Side-chain swaps in a minibinder against an LprI-like protein

The starting design is a 65-residue minibinder that rests its second and third helices against a lysozyme inhibitor LprI-like N-terminal domain-containing protein from Dyella halodurans. All structures and outcomes here come from a prediction model, and real binding may differ.

Target: MQATAAPPTHDYANQYDNCLTNAGGINNGTVEACSSSVDAEVKREMNATYGRLHARLKAQSPGDADKLEDTQMAWLAYRNGQCSLATTYVGSPMHGYCPMMLNIQRLEDLREMAGQ

Starting binder: MKKNKKFSKEEALEILKKIREENPQIDSSYIDFVINKVKSRPRISRFIQWLVNDLLRVAEKLKEQ

Predicted structure:
């Protein structure tokens, strides 16, 4: 049974904004709660999109599948390091907000490469 | 969907102060945190651009209520 993917037009940034207004506004607590919630969904979709693209490339162009794997590994290290540093040196809202924003951007890039 | 804008330091400060003045329901300590981050550097980082845009979008949605 295949899990249902979010449609390519789904707007995670808007989902986050709506979460804030439904929670009564914006503060440290609502930013953390809403960004963490949306990030979990984005991360699942990003990983699923990566997996589909990687499988397709492995069948059609294995050298490009290797490049994709290398770029994803490097990007994950970048995301984790950047957001950890941003939490400490920019501010605590970055704990959830930074990974959400970077995952949204990576998902968009992966979808473009996949033709979605 | 609204695109994130890239604001200059002066533009961001003007926007944030207006949001604070016009939206007493928004946590002023959160807005002041963002204001202080804008003030602390010659240019706004991508992180602070994200937060300025976040506040702007929330303020716009609250006007629609």
């Amino acid at each position: 049974m295949q899990a249902t993917a979010a449609p390519p037009t789904h707007d995670y940034a808007n989902q986050y904004d709506n979460c804030l207004t439904n929670a009564g506004g914006i503060n440290n607590g609502t930013v953390e709660a809403c960004s963490s919630s949306v990030d979990a969904e984005v991360k699942r979709e990003m990983n699923a999109t990566y997996g589909r693209l990687h499988a397709r490339l492995k069948a059609q162009s294995p050298g490009d599948a290797d490049k994709l794997e290398d770029t994803q590994m490097a990007w994950l290290a970048y995301r984790n390091g950047q957001c950890s540093l941003a939490t400490t040196y920019v501010g605590s809202p970055m704990h959830g907000y930074c990974p959400m924003m970077l995952n949204i951007q990576r998902l968009e890039d992966l979808r473009e490469m996949a033709g979605q | 969907m609204k695109k994130n804008k890239k604001f200059s330091k002066e533009e961001a400060l003007e926007i944030l102060k207006k949001i604070r003045e016009e939206n007493p329901q928004i946590d002023s300590s959160y807005i002041d945190f963002v204001i202080n981050k804008v003030k602390s550097r010659p240019r706004i980082s991508r992180f602070i651009q994200w937060l300025v845009n976040d506040l702007l979008r929330v303020a716009e949605k609250l006007k629609e209520q």

From helix 2, the binder's Tyr30, Phe33 and Lys37 meet the target around Ile26, Val90 and Pro93. Along helix 3, its Phe47, Trp50 and Leu51 cover the target's Met94 and Tyr97 region, while Arg57 forms a salt bridge with target Asp17. Each step changes the incumbent, the best design so far, and is compared with it.

1. With glutamate in place of Phe47, predicted affinity rises sharply. The helix 3 phenylalanine lies against the target's Gln82, Ala86, Val90 and Met94. Glutamate keeps the Met94 contact and hydrogen-bonds to Gln82, so this partly polar spot seems to reward a hydrogen-bond partner over a ring. Binder Arg57 also gains a hydrogen bond to target Tyr97. This becomes the incumbent.

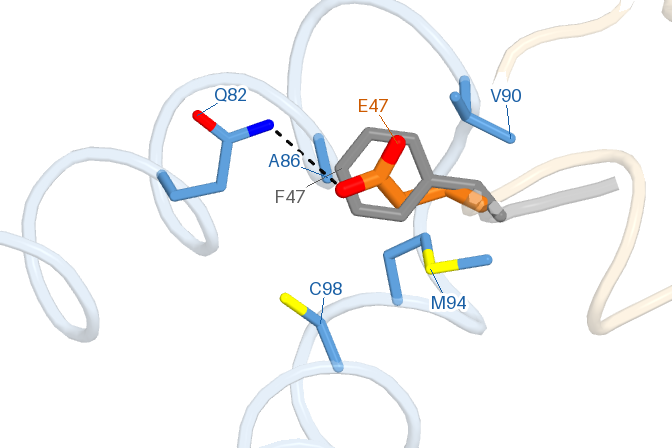
Glutamate (orange) in place of Phe47 (gray), with the target's Gln82, Ala86, Val90 and Met94 in blue. Throughout, dashed lines are the polar contacts of just the one model drawn; the description keeps to bonds found in a majority of the models.

2. Asparagine in place of Met1, glutamine in place of Tyr30 and tryptophan in place of Asp54 come out far behind in the prediction. The model cannot place this binder reliably. Losing the ring that meets target Ile26 and Val31 could hurt, as could crowding target Tyr16 and Tyr97 with tryptophan, but these effects cannot be separated.

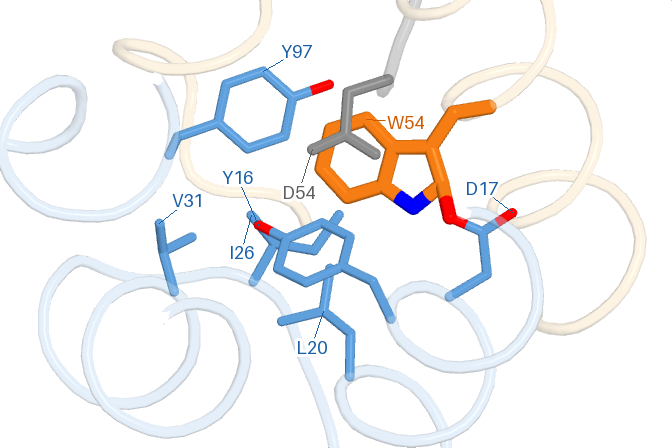
Tryptophan in place of Asp54, near the target's Tyr16, Asp17, Leu20 and Tyr97.

3. Methionine in place of Asp27, leucine in place of Arg46 and arginine in place of Lys61 give a design predicted to bind much worse. Methionine still touches target Asn27. Leucine cannot make Arg46's hydrogen bond to target Tyr78, and Arg61 keeps the bond to target Asn18 but drops the one to Thr21. Those polar losses are plausible causes.

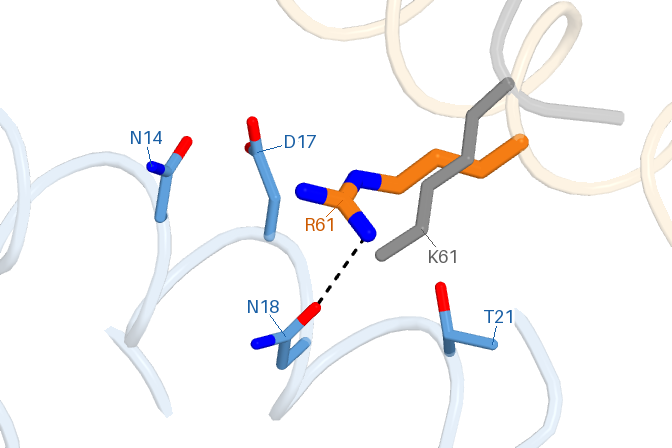
Arginine in place of Lys61, by the target's Asn14, Asp17, Asn18 and Thr21.

4. With aspartate in place of Tyr30, valine in place of Ile48 and alanine in place of Leu51, the binder is far less likely to bind, by the model. No dependable arrangement emerges. All three swaps shrink side chains that meet nonpolar target residues (Val31, Val90 and Met94, respectively), and aspartate adds a charge that probably suits such surroundings poorly.

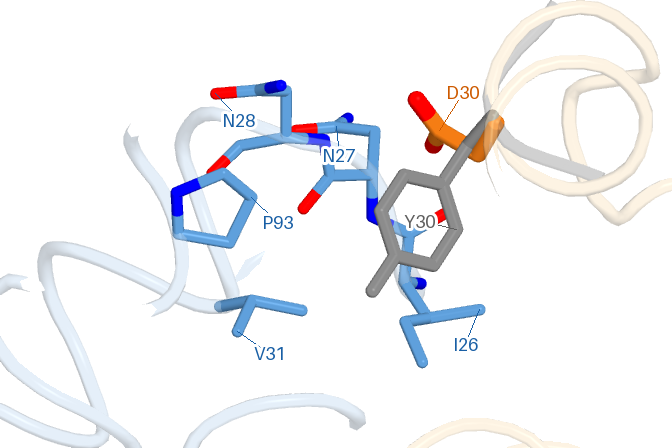
Aspartate in place of Tyr30, overlaid on the earlier pose near the target's Ile26, Val31 and Pro93.

5. Phenylalanine in place of Leu51 makes predicted affinity fall steeply. Leucine in helix 3 touches target Met94, and the ring reaches Pro93 and Tyr97 as well. The added contacts don't explain the loss, though a rigid, bulkier side chain may fit less comfortably between the two proteins.

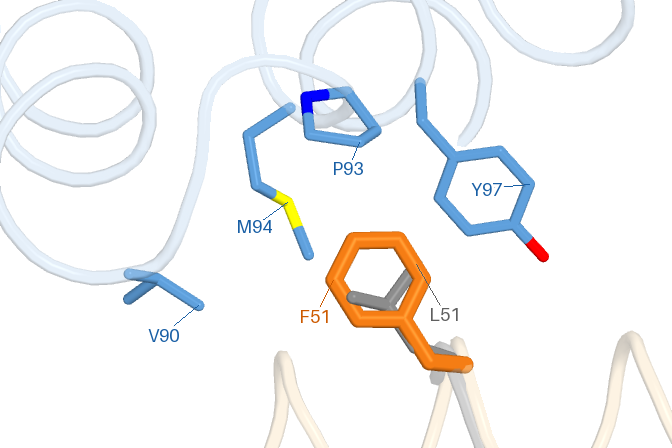
Phenylalanine in place of Leu51, beside the target's Pro93, Met94 and Tyr97.

6. Given tyrosine in place of Trp50, the design comes out far behind in the prediction. Tryptophan spans the target's Met94, Tyr97, Cys98, Met101 and Leu102, whereas the tyrosine version finds no convincing position. This broad hydrophobic patch apparently needs more than a single ring.

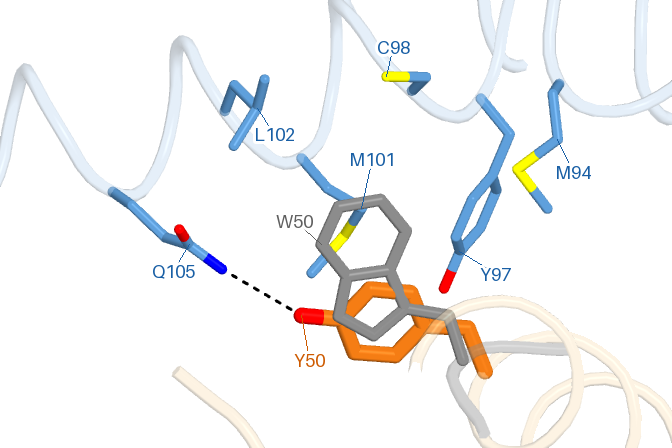
Tyrosine in place of Trp50, with the target's Met94, Tyr97, Cys98, Met101 and Leu102.

7. Serine in place of Gln65 leaves predicted affinity about level. The C-terminal glutamine only grazes target Thr21, and serine makes no lasting contact, so little seems to be at stake. The incumbent stays.

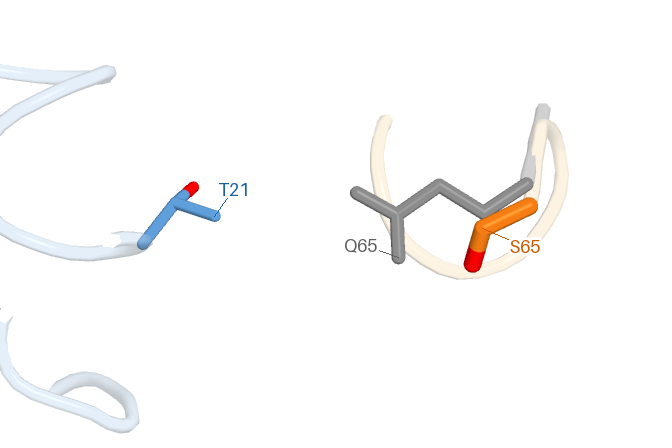
Serine in place of Gln65, near the target's Thr21.

8. Glutamine in place of Lys37 and proline in place of Arg46 are together predicted to bind worse. Glutamine still lies against target Val90 but loses lysine's hydrogen bond to its backbone. Proline gives up the bond to target Tyr78 and could also strain helix 3. Either swap may be responsible.

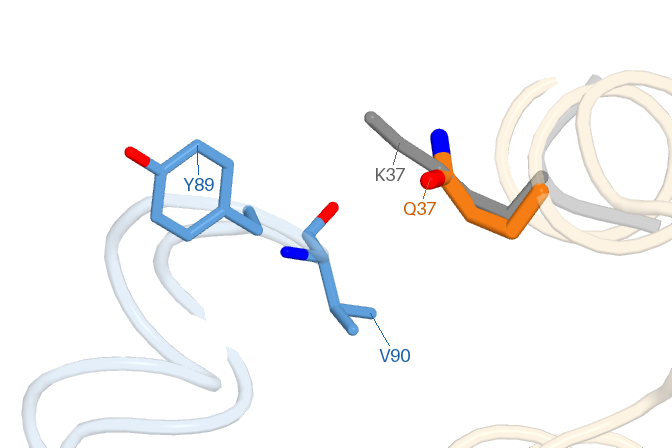
Glutamine in place of Lys37, next to the target's Tyr89 and Val90.

9. Predicted affinity falls with histidine in place of Phe33 and lysine in place of Arg46. Histidine trades a nonpolar contact with target Pro93 for a hydrogen bond to the Val90 backbone, and binder Lys37 shifts its own bond from there to target Tyr89. Lys46 only brushes target Tyr78, so keeping the positive charge does not preserve arginine's hydrogen bond.

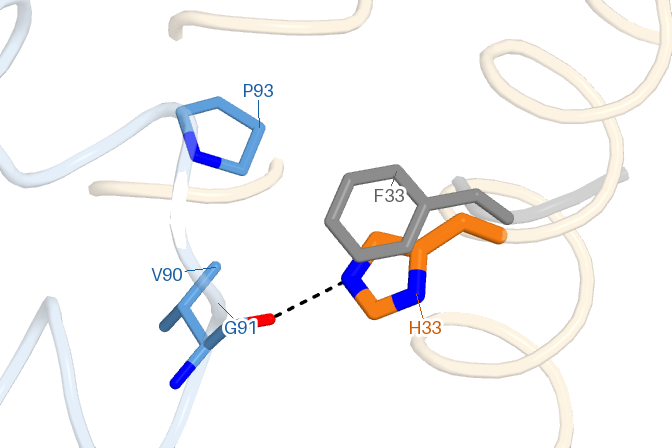
Histidine in place of Phe33, by the target's Val90, Gly91 and Pro93.

10. Serine in place of Met1, phenylalanine in place of Tyr30 and leucine in place of Asp54 come out ahead in the prediction. Residue 1 stays clear of the target. Phe30 keeps the target's Ile26 and Val31, exchanging Asn27 and Asn28 for Pro93. Leu54 forfeits a hydrogen bond to target Tyr16, but nestles among Tyr16, Leu20 and Tyr97 and removes a negative charge near Asp17. Binder Gln25 and Asp27 also gain backbone hydrogen bonds to target Ile26. A better hydrophobic match and less repulsion may both contribute, and all three swaps enter the incumbent.

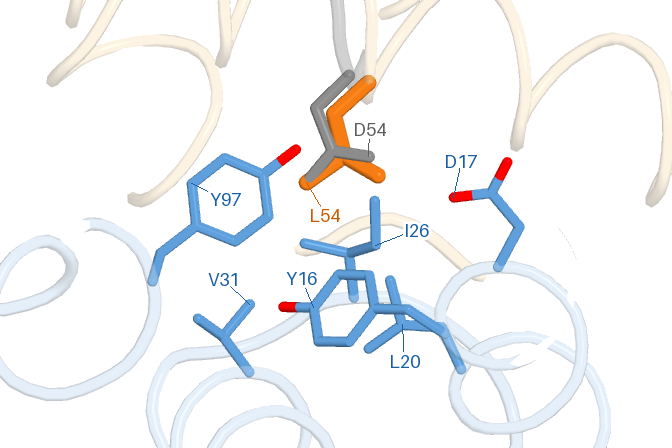
Leucine in place of Asp54, among the target's Tyr16, Asp17, Leu20 and Tyr97.

11. With glycine in place of Phe30 and valine in place of Phe33, binding is far less likely, by the model. The binder's position becomes uncertain without the rings that cover the target's Ile26, Val31, Val90, Gly91 and Pro93. Lost nonpolar surface is a likely cause, and glycine may also loosen helix 2.

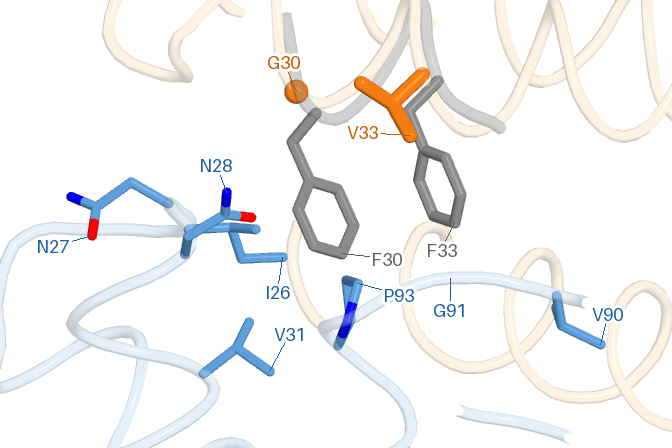
Glycine in place of Phe30 and valine in place of Phe33, overlaid on the earlier pose near the target's Ile26, Val31, Val90 and Pro93.

12. Proline in place of Asp27 is predicted to bind much worse. This loop aspartate touches target Asn27 and makes a backbone hydrogen bond with Ile26. The variant docks differently, with proline against target Leu85 and Tyr89. Proline has no backbone NH and restricts loop shape, which may prevent the original pairing.

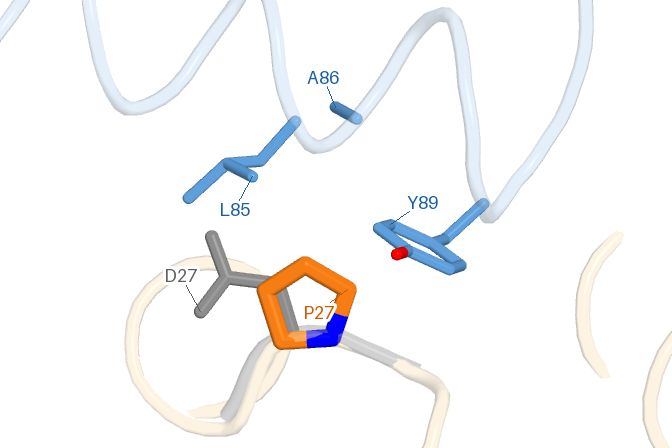
Proline in place of Asp27, with the old binder overlaid on the new pose by the target's Leu85, Ala86 and Tyr89.

13. With valine in place of Asn23 and isoleucine in place of Leu55, predicted affinity rises. Loop residue 23 has no stable target contact either way, and isoleucine touches target Ile26 more lightly than leucine does. Binder Val58 picks up target Leu20, but the contacts offer little further explanation. Both swaps carry forward.

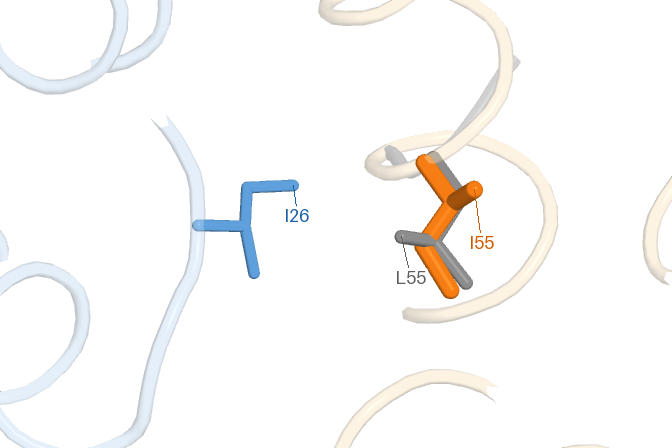
Isoleucine in place of Leu55, near the target's Ile26.

14. Serine in place of Gln25, glutamine in place of Arg46 and phenylalanine in place of Leu51 come out behind in the prediction. Serine keeps the backbone bond to target Ile26, while Gln46 loses hold of target Tyr78. Phe51 again reaches target Pro93 and, given step 5, is a reasonable suspect.

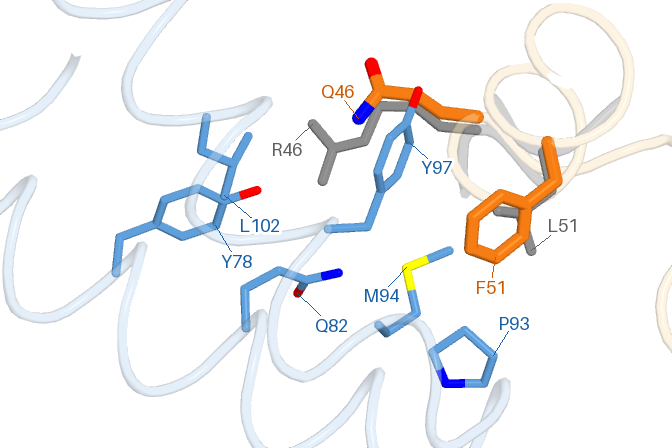
Phenylalanine in place of Leu51 and glutamine in place of Arg46, with the target's Tyr78, Pro93, Met94 and Tyr97.

15. Alanine in place of Glu64 makes little difference to predicted binding. Neither side chain engages the target from this end of helix 3, and the incumbent stands.

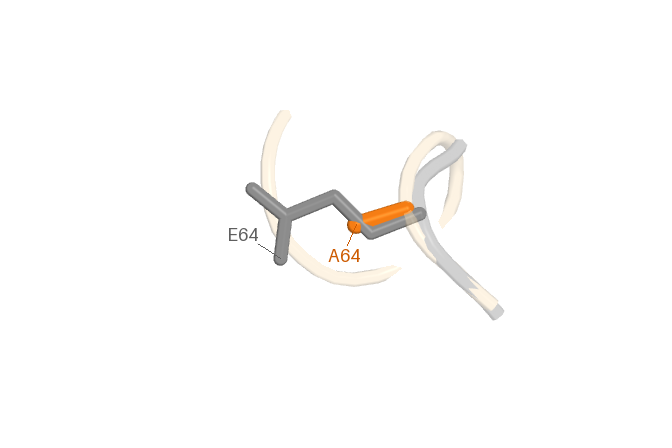
Alanine in place of Glu64, with no target residue close enough to show.

16. Leucine in place of the binder's Ile26 and proline in place of Asp27 send predicted affinity far down. The binder again docks differently, and its loop leaves target Ile26 for Leu85, Tyr89 and Val90. Proline alone causes a similar shift in step 12, so this says little about leucine.

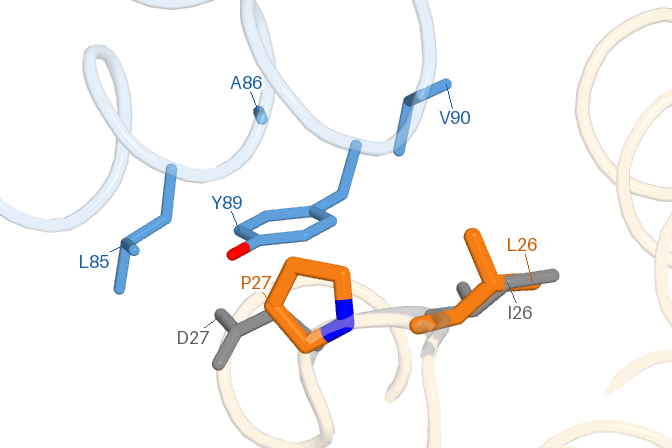
Leucine in place of Ile26 and proline in place of Asp27, with the old binder overlaid on the new pose by the target's Leu85, Tyr89 and Val90.

17. With valine in place of Lys2 and glutamate in place of Lys17, the design is predicted to bind about as well as before. Only a glancing contact between Lys2 and target Asp11 goes, and binder residue 17, in helix 1, stays off the interface. Neither swap is kept.

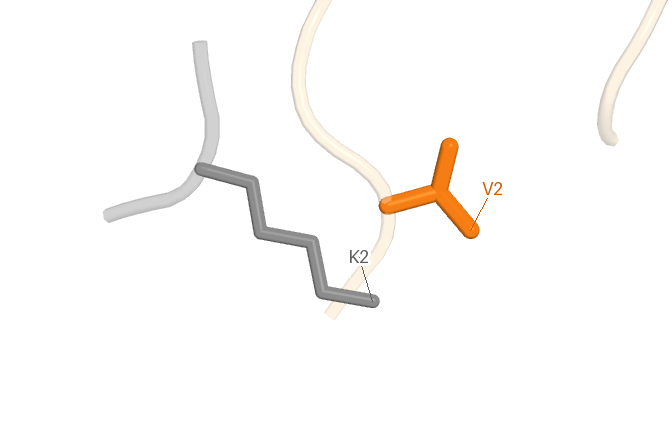
Valine in place of Lys2, with the old binder overlaid on the new pose and no target residue close enough to show.

The best design is the incumbent from step 13, carrying Ser1, Val23, Phe30, Glu47, Leu54 and Ile55. It is predicted to bind far better than the start, and the model is confident of its interface.

Final binder: SKKNKKFSKEEALEILKKIREEVPQIDSSFIDFVINKVKSRPRISREIQWLVNLILRVAEKLKEQ

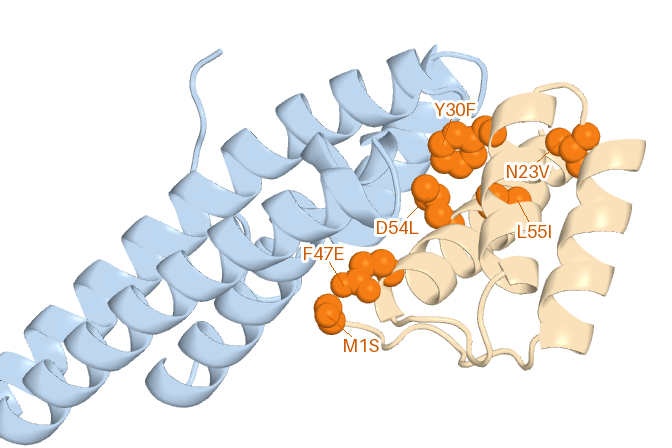
The final complex, with the target pale blue, the binder pale orange and side chains changed from the start as orange spheres.

The predictions favor a hydrophobic center with well-placed polar partners around it. The clearest single-swap evidence supports binder Trp50 over the target's Tyr97 to Leu102 patch, Leu51 against Met94, and Glu47 bonding to Gln82. Combined swaps suggest keeping aromatic rings at binder positions 30 and 33, near target Pro93, and a medium-sized nonpolar residue at 54, beside target Tyr16 and Leu20.

At the rim, the favored design pairs Arg46 with target Tyr78, Lys37 with the Tyr89 and Val90 backbone, Arg57 with Asp17, and Lys61 with Asn14 and Asn18. Every design replacing Arg46 falls behind in the prediction, though always with other swaps present. The model argues against proline at binder position 27, where the loop pairs with target Ile26, against a smaller ring at 50 or a phenylalanine at 51, and, less directly, against small or polar residues at 30 and 33.